A histidine on one strand of the target lies beside a patch of leucines, with arginines and glutamates around the rim. This is the site on PTS sugar transporter subunit IIA, from Gammaproteobacteria, that our 63-residue helical minibinder faces. Every structure and every effect on binding here comes from computation, and none has been measured.

The target sequence: MDNQTTILRETLSPGRIRLNQDASSKKKALEICAAVLAEADDALDQDSILEALIAREKLGSTALEQGIALPHCRVGDCIKPLCALITLREGVDFEARDHQLSNILCALIVPEDSAEEHLDILAAIARLLSEPSNRQDILESASSSELYLKITDSEYYDHGD

The starting binder: QKSSRTEEKIIKMKKALQRKEKEYKRSGSKKDRNPLKFFIRLYISMLISLEVELEEEEAEESQ

Co-folded model of the target and the binder:
Amino acid sequence: MDNQTTILRETLSPGRIRLNQDASSKKKALEICAAVLAEADDALDQDSILEALIAREKLGSTALEQGIALPHCRVGDCIKPLCALITLREGVDFEARDHQLSNILCALIVPEDSAEEHLDILAAIARLLSEPSNRQDILESASSSELYLKITDSEYYDHGD
Amino acid sequence: QKSSRTEEKIIKMKKALQRKEKEYKRSGSKKDRNPLKFFIRLYISMLISLEVELEEEEAEESQ
Repeated sequence: MDNQTTILRETLSPGRIRLNQDASSKKKALEICAAVLAEADDALDQDSILEALIAREKLGSTALEQGIALPHCRVGDCIKPLCALITLREGVDFEARDHQLSNILCALIVPEDSAEEHLDILAAIARLLSEPSNRQDILESASSSELYLKITDSEYYDHGD
Repeated sequence: QKSSRTEEKIIKMKKALQRKEKEYKRSGSKKDRNPLKFFIRLYISMLISLEVELEEEEAEESQ
């Protein structure tokens, strides 16, 4: 199993994959992200995560084009990178440069004192989300547990091209 | 003090980005939507918050 698959497996969980969620606004979408991330550890405060996600978004959109947004922030009570993967039933405006609504949210929180330590999780997320067929699999999935097993299996990425 | 720590994080992140870009050049590109392009976008997006933090810390330390 390669390093990117291992990191993704450790950073994400079946419970932090939430499919076909409903959000009427960017703020509602960020509230879902914060709630899901806070479930990872009792030490994490949902309101603090939400406040940090909003503050980061104000510095400039976290949209990555092609329906993807990566809300993220540094959180003082976070001891390791944690990721949530959320799909929205209807896309929400994250002010993407390509003007597409965002319907795949990959929310990431990292420890306040980290620097390049999360390089590998970002590389894993990029490998997952950069391929159109992977995005289609995510949007079509009906089971968080099955999706988790699929995208954290190194063979998922071995069929290049 | 605080700004020194923040500046070190920025330097480390920028060096790591340069290493990743060199890896891409050696391995070549798979497709138009290759993982390196997304990675660079994600990584730069994360640098933005640190650069703003540095500016704020330097302003406070100069008061």

Each variant carries mutations in the binder and is compared with the parent sequence, the best design up to that point.

Should we keep K37H/F38M/Y43L, cut it, or be indifferent? Binder Lys37 has no steady partner, Phe38 rests on the target's Ile68, Ala126, Leu129 and Ser130, and Tyr43 on its Leu119 and Leu122. Indifferent: predicted binding is about flat, and the parent stays. His37 finds no partner, Met38 loses Ile68, and Leu43 only grazes the two leucines. Individual gains and losses could be cancelling.

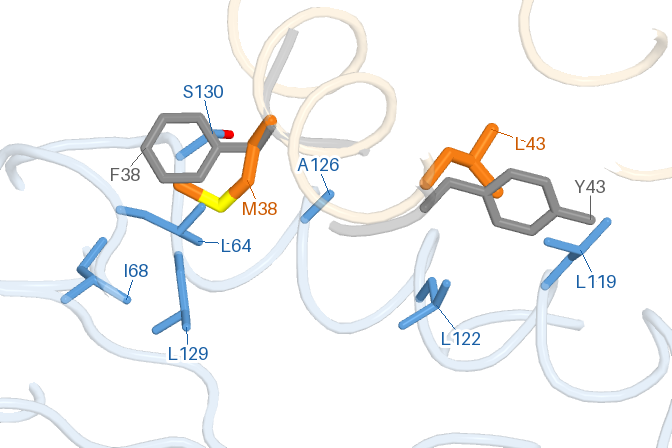
F38M and Y43L near target Ile68, Leu119, Leu122 and Ala126, with old side chains gray, new ones orange and target residues blue. Each close-up shows one of several predicted models, with close polar atoms joined by dashes; the text follows the consensus of the predictions, so the two can differ.

How does R41L affect the favourability of binding? Binder Arg41 forms a salt bridge with the target's Glu65, though it also lies near the like charge of target Arg97. Predicted favourability goes down. Leu41 merely brushes the target's Leu64 and Arg97, and the lost salt bridge is a likely cost in this sequence.

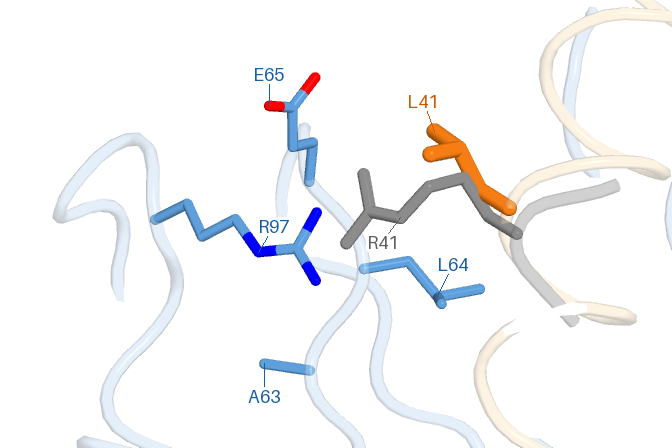
R41L with target Leu64, Glu65 and Arg97.

Does E53Y raise, lower or preserve binding? Binder Glu53 sits close to another acid, the target's Glu112. It lowers predicted binding sharply. The binder can no longer be placed reliably, so we have no new contacts to read. Removing a repulsion sounds helpful, but an aromatic ring may suit this charged edge poorly.

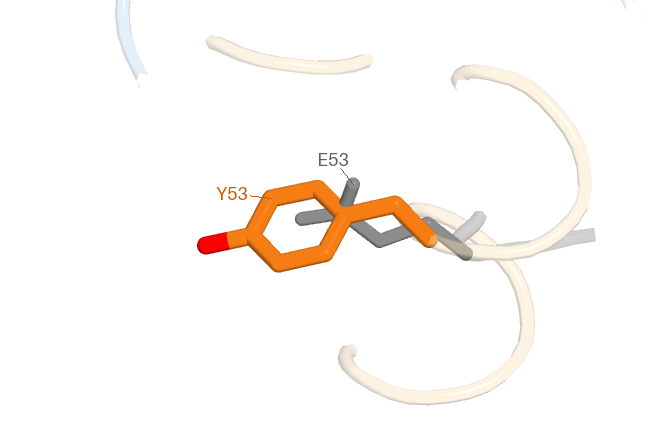
E53Y, with no target residue near enough to draw.

Does K9E compromise binding? Binder Lys9 lies near the target's positive Arg74, hydrogen bonds to its Glu112 backbone, and touches its Asp113 and Ala115. Yes, modelled binding is compromised. Glu9 does form a salt bridge with Arg74, but the pose shifts and binder Lys12 and Met13 lose their hold on the target's Ala115. One new charge pair apparently cannot pay for loosening the first helix from this acidic loop.

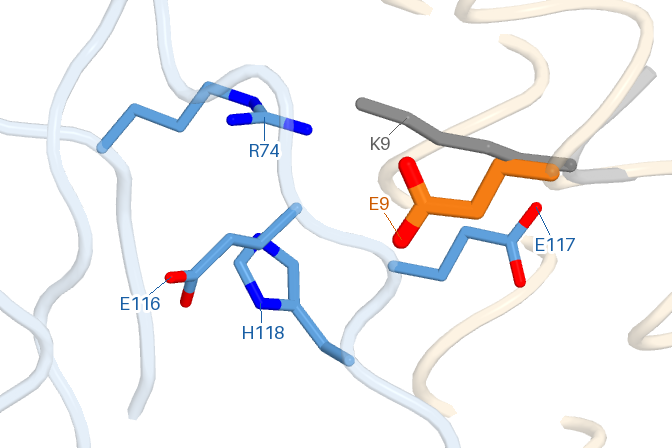
K9E with target Arg74, Glu116, Glu117 and His118, the old binder laid onto the new pose.

True or false: R33A would boost affinity? Binder Arg33 has no lasting contact with the target. False; predicted affinity goes down. Ala33 has no partner either, so the contacts do not explain the loss.

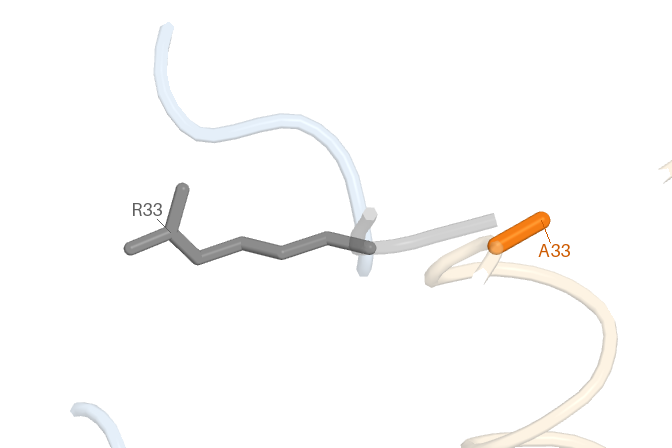
R33A, the old binder laid onto the new pose, with no target residue in range.

Is N34Y/S45N/M46N likely to strengthen binding? Binder Asn34 grazes the target's Ser130, Ser45 hydrogen bonds to its Arg56, and Met46 nestles among its His72, Leu108, Val110, His118 and Leu122. No, it probably weakens it greatly, and no dependable pose emerges. Putting a polar amide into the largely greasy pocket of Met46 is a reasonable suspect, although the three mutations cannot be separated.

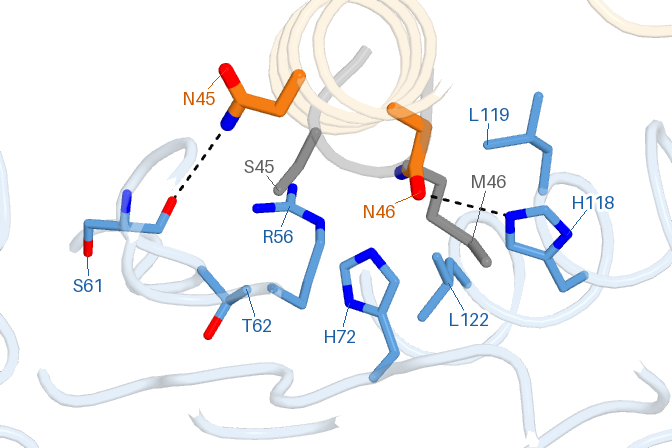
M46N and S45N with target Arg56, His72, His118 and Leu122.

What is your call on M13H? Binder Met13 leans on the target's Ala115. Cut it; predicted binding worsens, and the placement of the binder becomes uncertain. A flexible, nonpolar chain may settle against this loop more easily than a polar ring.

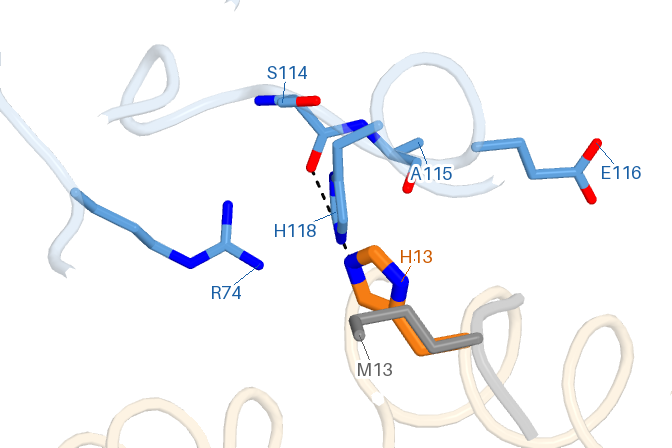
M13H with target Ser114, Ala115 and Glu116.

What happens to binding with K9H/K12F/F39Y? Binder Lys9 holds the target's loop from Glu112 to Ala115, Lys12 lies on its Ala115 and Glu116, and Phe39 covers its Leu119, Leu122 and Ala123. Computed binding becomes less favourable. His9 hydrogen bonds to target Arg74 and the loop backbone, and Phe12 reaches Leu119, but Tyr39 leaves both leucines, touching Ala123 and Ala126. Losing that cover, or two positive charges beside an acidic loop, could outweigh the gains.

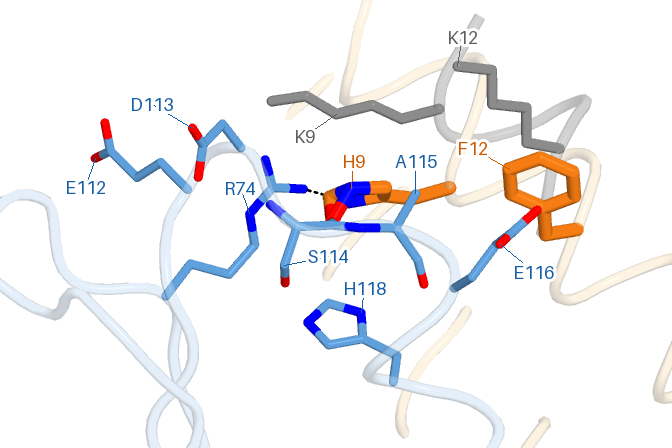
K9H and K12F with target Arg74, Ser114, Ala115 and Glu116.

Will R33E raise binding, lower it or leave it alone? Binder Arg33, remember, has no steady partner on the target. It lowers it in the prediction, and Glu33 makes no steady contact either. With alanine also losing ground, the arginine may matter to the binder's own fold or overall charge, but that is a guess.

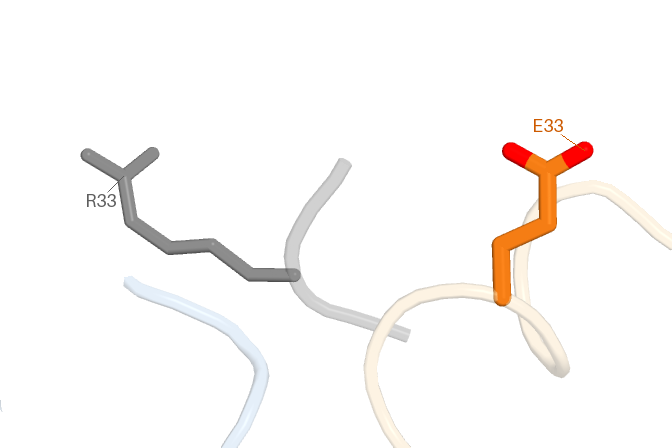
R33E, the old binder laid onto the new pose, with no target residue nearby.

Is binding compromised by P35E/F38M/L42I? Binder Pro35 touches the target's Arg127, Phe38 its Ile68, Ala126, Leu129 and Ser130, and Leu42 its Leu64, Leu70, Leu122 and Ile125. It isn't; predicted binding strengthens, and this variant becomes the parent sequence. Glu35 stays against Arg127, while Met38 adds Leu64 and Ile42 adds Ala126 to the old partners. The reshaped pair may fill the hydrophobic patch better, and replacing proline may steady the helix, but no single mutation can claim the credit.

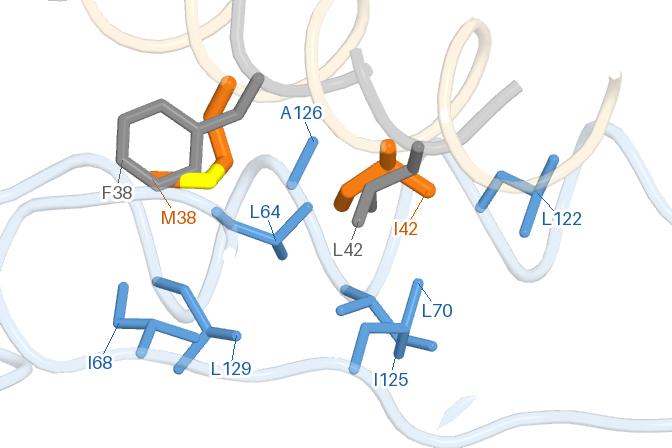
F38M and L42I with target Leu64, Ile68, Leu70, Leu122, Ile125 and Ala126.

True or false: K31Q/F39H/L50I would increase affinity? Binder Lys31 meets the target's Glu131 and hydrogen bonds to its Tyr157 backbone, Phe39 covers its Leu122, Ala123 and Ala126, and Leu50 skims its Arg74. False; predicted affinity falls steeply, with no trustworthy pose. A polar histidine on that nonpolar surface may be to blame, though the other mutations could contribute.

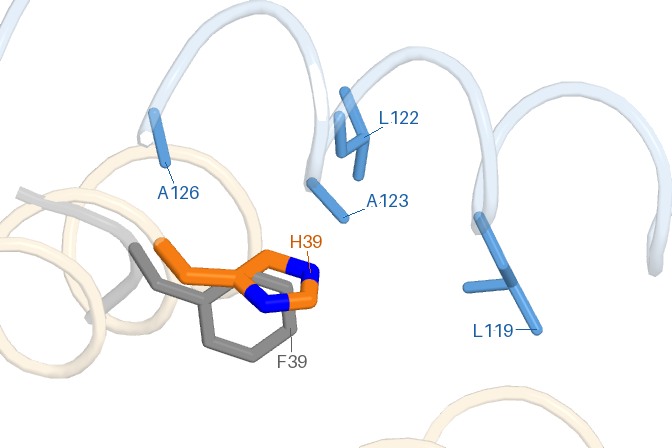
F39H with target Leu119, Leu122, Ala123 and Ala126.

Would you expect K12R to strengthen binding? Binder Lys12 now touches only the target's Glu116. Yes, the prediction is stronger binding, and the mutation joins the parent sequence. Arg12 forms salt bridges with both Glu116 and Glu117 of the target and also touches Ala115. The charge is unchanged, so the longer reach and broad guanidinium group probably make the difference.

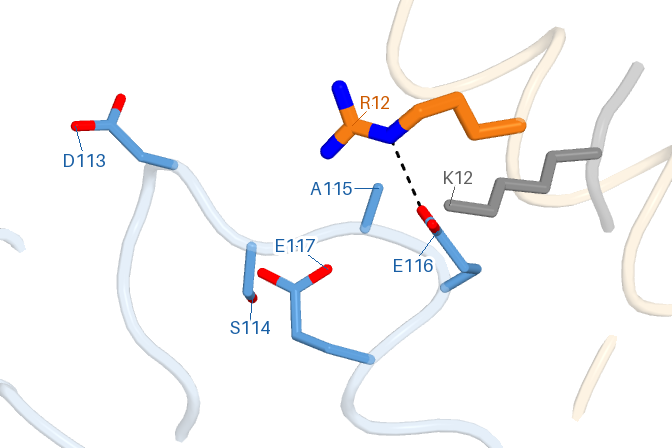
K12R with target Ala115, Glu116 and Glu117.

Keep S45N, cut it, or shrug? Binder Ser45 hydrogen bonds to the target's Arg56 through side chain and backbone, and to its His72 through the backbone. Cut; modelled binding worsens. Asn45 keeps Arg56, bonds to the target's Ser61 backbone and presses against Thr62 and Leu64, but loses His72. The larger side chain may crowd this spot despite its extra contacts.

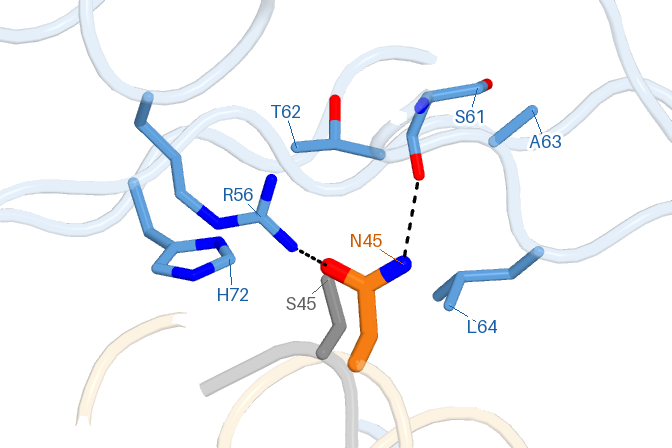
S45N with target Arg56, Ser61, Thr62, Leu64 and His72.

Which way does E35D/F39W/S49T move binding? Binder Glu35 lies against the target's Arg127, Phe39 against its Leu119, Leu122 and Ala123, and Ser49 lightly touches its Arg56 and Leu59. Predicted favourability goes far down. Asp35 gains a hydrogen bond to target Ser130 but approaches the acidic Glu131, Trp39 trades Leu119 for Ala126, and Thr49 stays in light contact. Repulsion and the bulkier ring are both plausible costs.

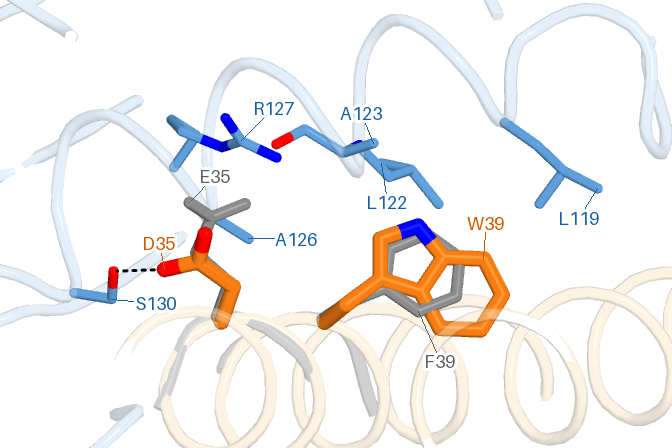
F39W and E35D with target Leu119, Ala126, Arg127 and Ser130.

On the present parent, does E53Y raise, lower or preserve binding? Binder Glu53 now has no steady target contact. It lowers predicted binding severely, again leaving the pose unresolved. The contacts offer no explanation, but the same result in two sequences argues against tyrosine here.

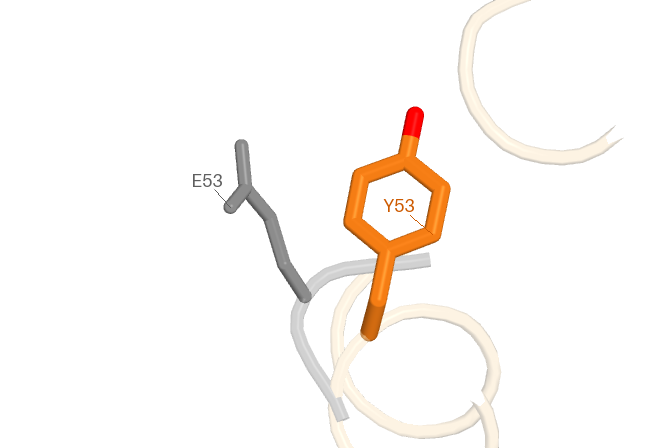
E53Y, with no target residue within drawing distance.

Does R12Q/F39V/L50H harm binding? Binder Arg12 pairs with the target's Glu116 and Glu117, Phe39 covers its Leu119, Leu122 and Ala123, and Leu50 rests on its Arg74. Yes, predicted binding suffers badly, and no reliable complex results. Glutamine cannot form salt bridges and valine offers less surface than phenylalanine, so several losses may be adding up.

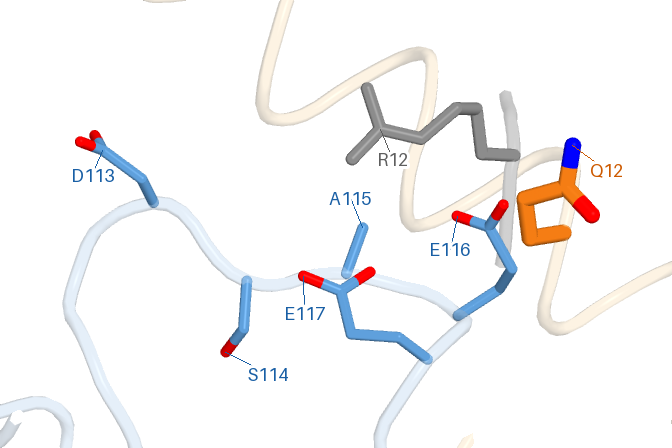
R12Q with target Glu116 and Glu117, the variant laid onto the earlier design's pose.

True or false: Y43L by itself would boost affinity? Binder Tyr43 now only brushes the target's Leu119 and Leu122. True; predicted affinity goes up substantially, and we have a new parent sequence. Leu43 touches those leucines just as lightly, so its own contacts do not explain the gain. Elsewhere, binder Lys9 moves from the target's Glu112 and Asp113 toward Ser114, Glu116 and Glu117, hinting that the smaller residue lets the helices settle differently. The same mutation was part of a neutral variant earlier, so context seems to matter.

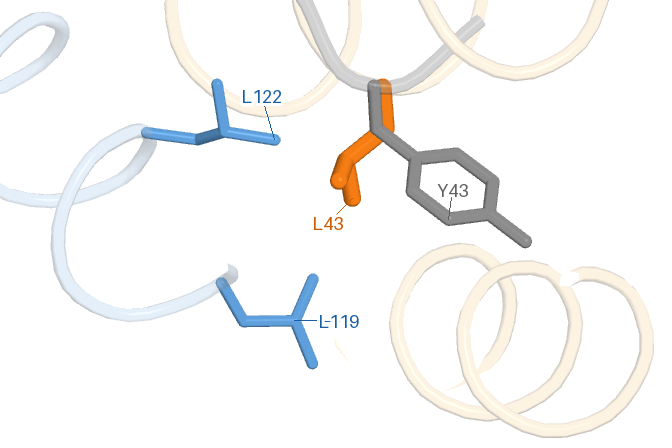
Y43L with target Leu119 and Leu122.

Is M13H/F39L/S45N likely to tighten binding? Binder Met13 touches the target's Glu117 and Leu119, Phe39 its Leu122, Ala123 and Ala126, and Ser45 hydrogen bonds to its Arg56. No, it probably weakens it. All three replacements keep those partners, and Asn45 adds the target's Ser61 backbone, but binder Arg12 loses a hydrogen bond to the Ala115 backbone. The result is consistent with the predicted losses from M13H and S45N alone.

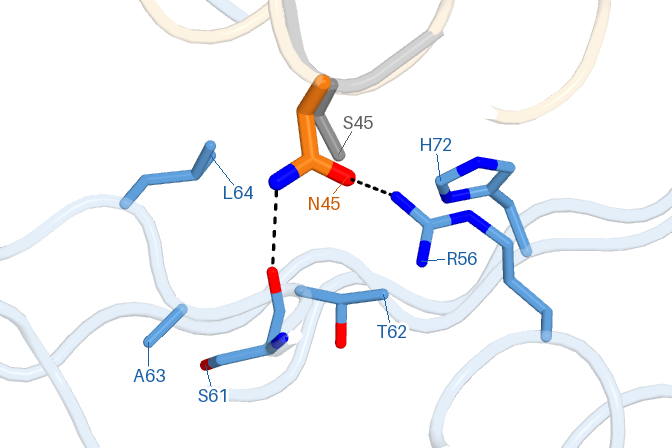
S45N with target Arg56, Ser61 and His72.

What is your call on F39L/R41L/S45N? Binder Phe39 covers the target's Leu122, Ala123 and Ala126, Arg41 bonds to its Leu64 backbone and Glu65 side chain, and Ser45 to its Arg56. Indifferent; computed binding is about level, and the parent stays. Leu39 keeps its partners, Leu41 lies against Leu64 and Glu65 without the polar bonds, and Asn45 adds Ser61 and Leu64. R41L and S45N each lost ground alone, so nonpolar contact around Leu64 may compensate here.

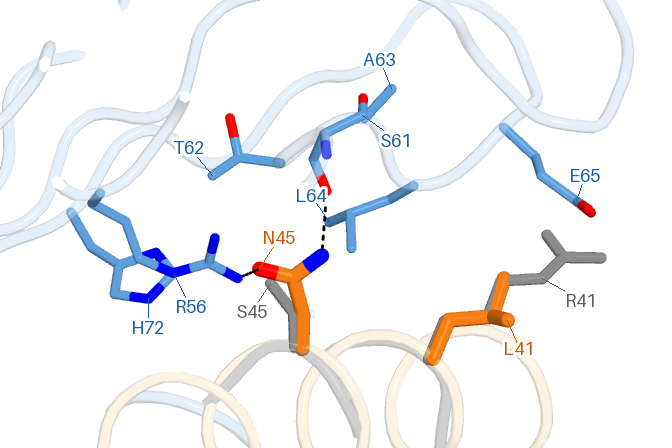
S45N and R41L with target Arg56, Ser61, Leu64 and Glu65.

The best design carries K12R/P35E/F38M/L42I/Y43L. It is predicted to bind far better than the start, with a confidently modelled interface.

Its sequence: QKSSRTEEKIIRMKKALQRKEKEYKRSGSKKDRNELKMFIRILISMLISLEVELEEEEAEESQ

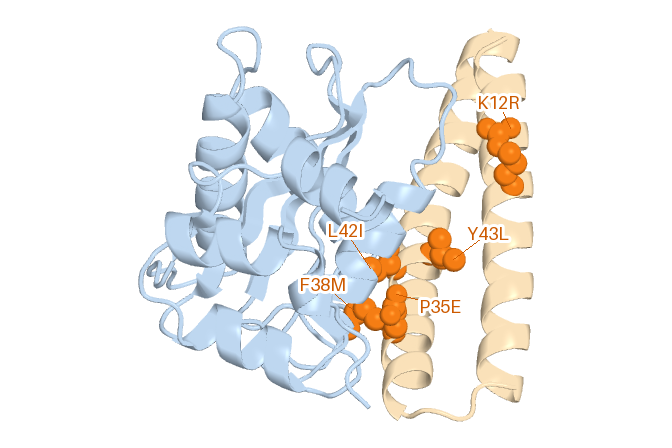
The whole final complex, target pale blue and binder pale orange, with side chains that differ from the start as orange spheres.

So what does this target want? The predictions favor a nonpolar core on the binder's second helix, with Met38, Phe39, Ile42 and Met46 covering the target's Leu64, Ile68, Leu70, His72, Leu122 and Ala126, and leucine over tyrosine at position 43. On the first helix, they favor Lys9 and especially Arg12 facing the target's acidic loop at Glu116 and Glu117, with Met13 alongside. Around the rim, they favor a small Ser45 for the target's Arg56, Arg41 for its Glu65, and Glu53, which ends up paired with its Arg74, although positions 41 and 45 tolerate change in one combination.

They disfavor an acid at binder position 9, histidine at 13, tyrosine at 53, and alanine or glutamate in place of Arg33. Polar or larger residues at 39 and asparagine at 46 also look best avoided, though that evidence comes only from combined mutations.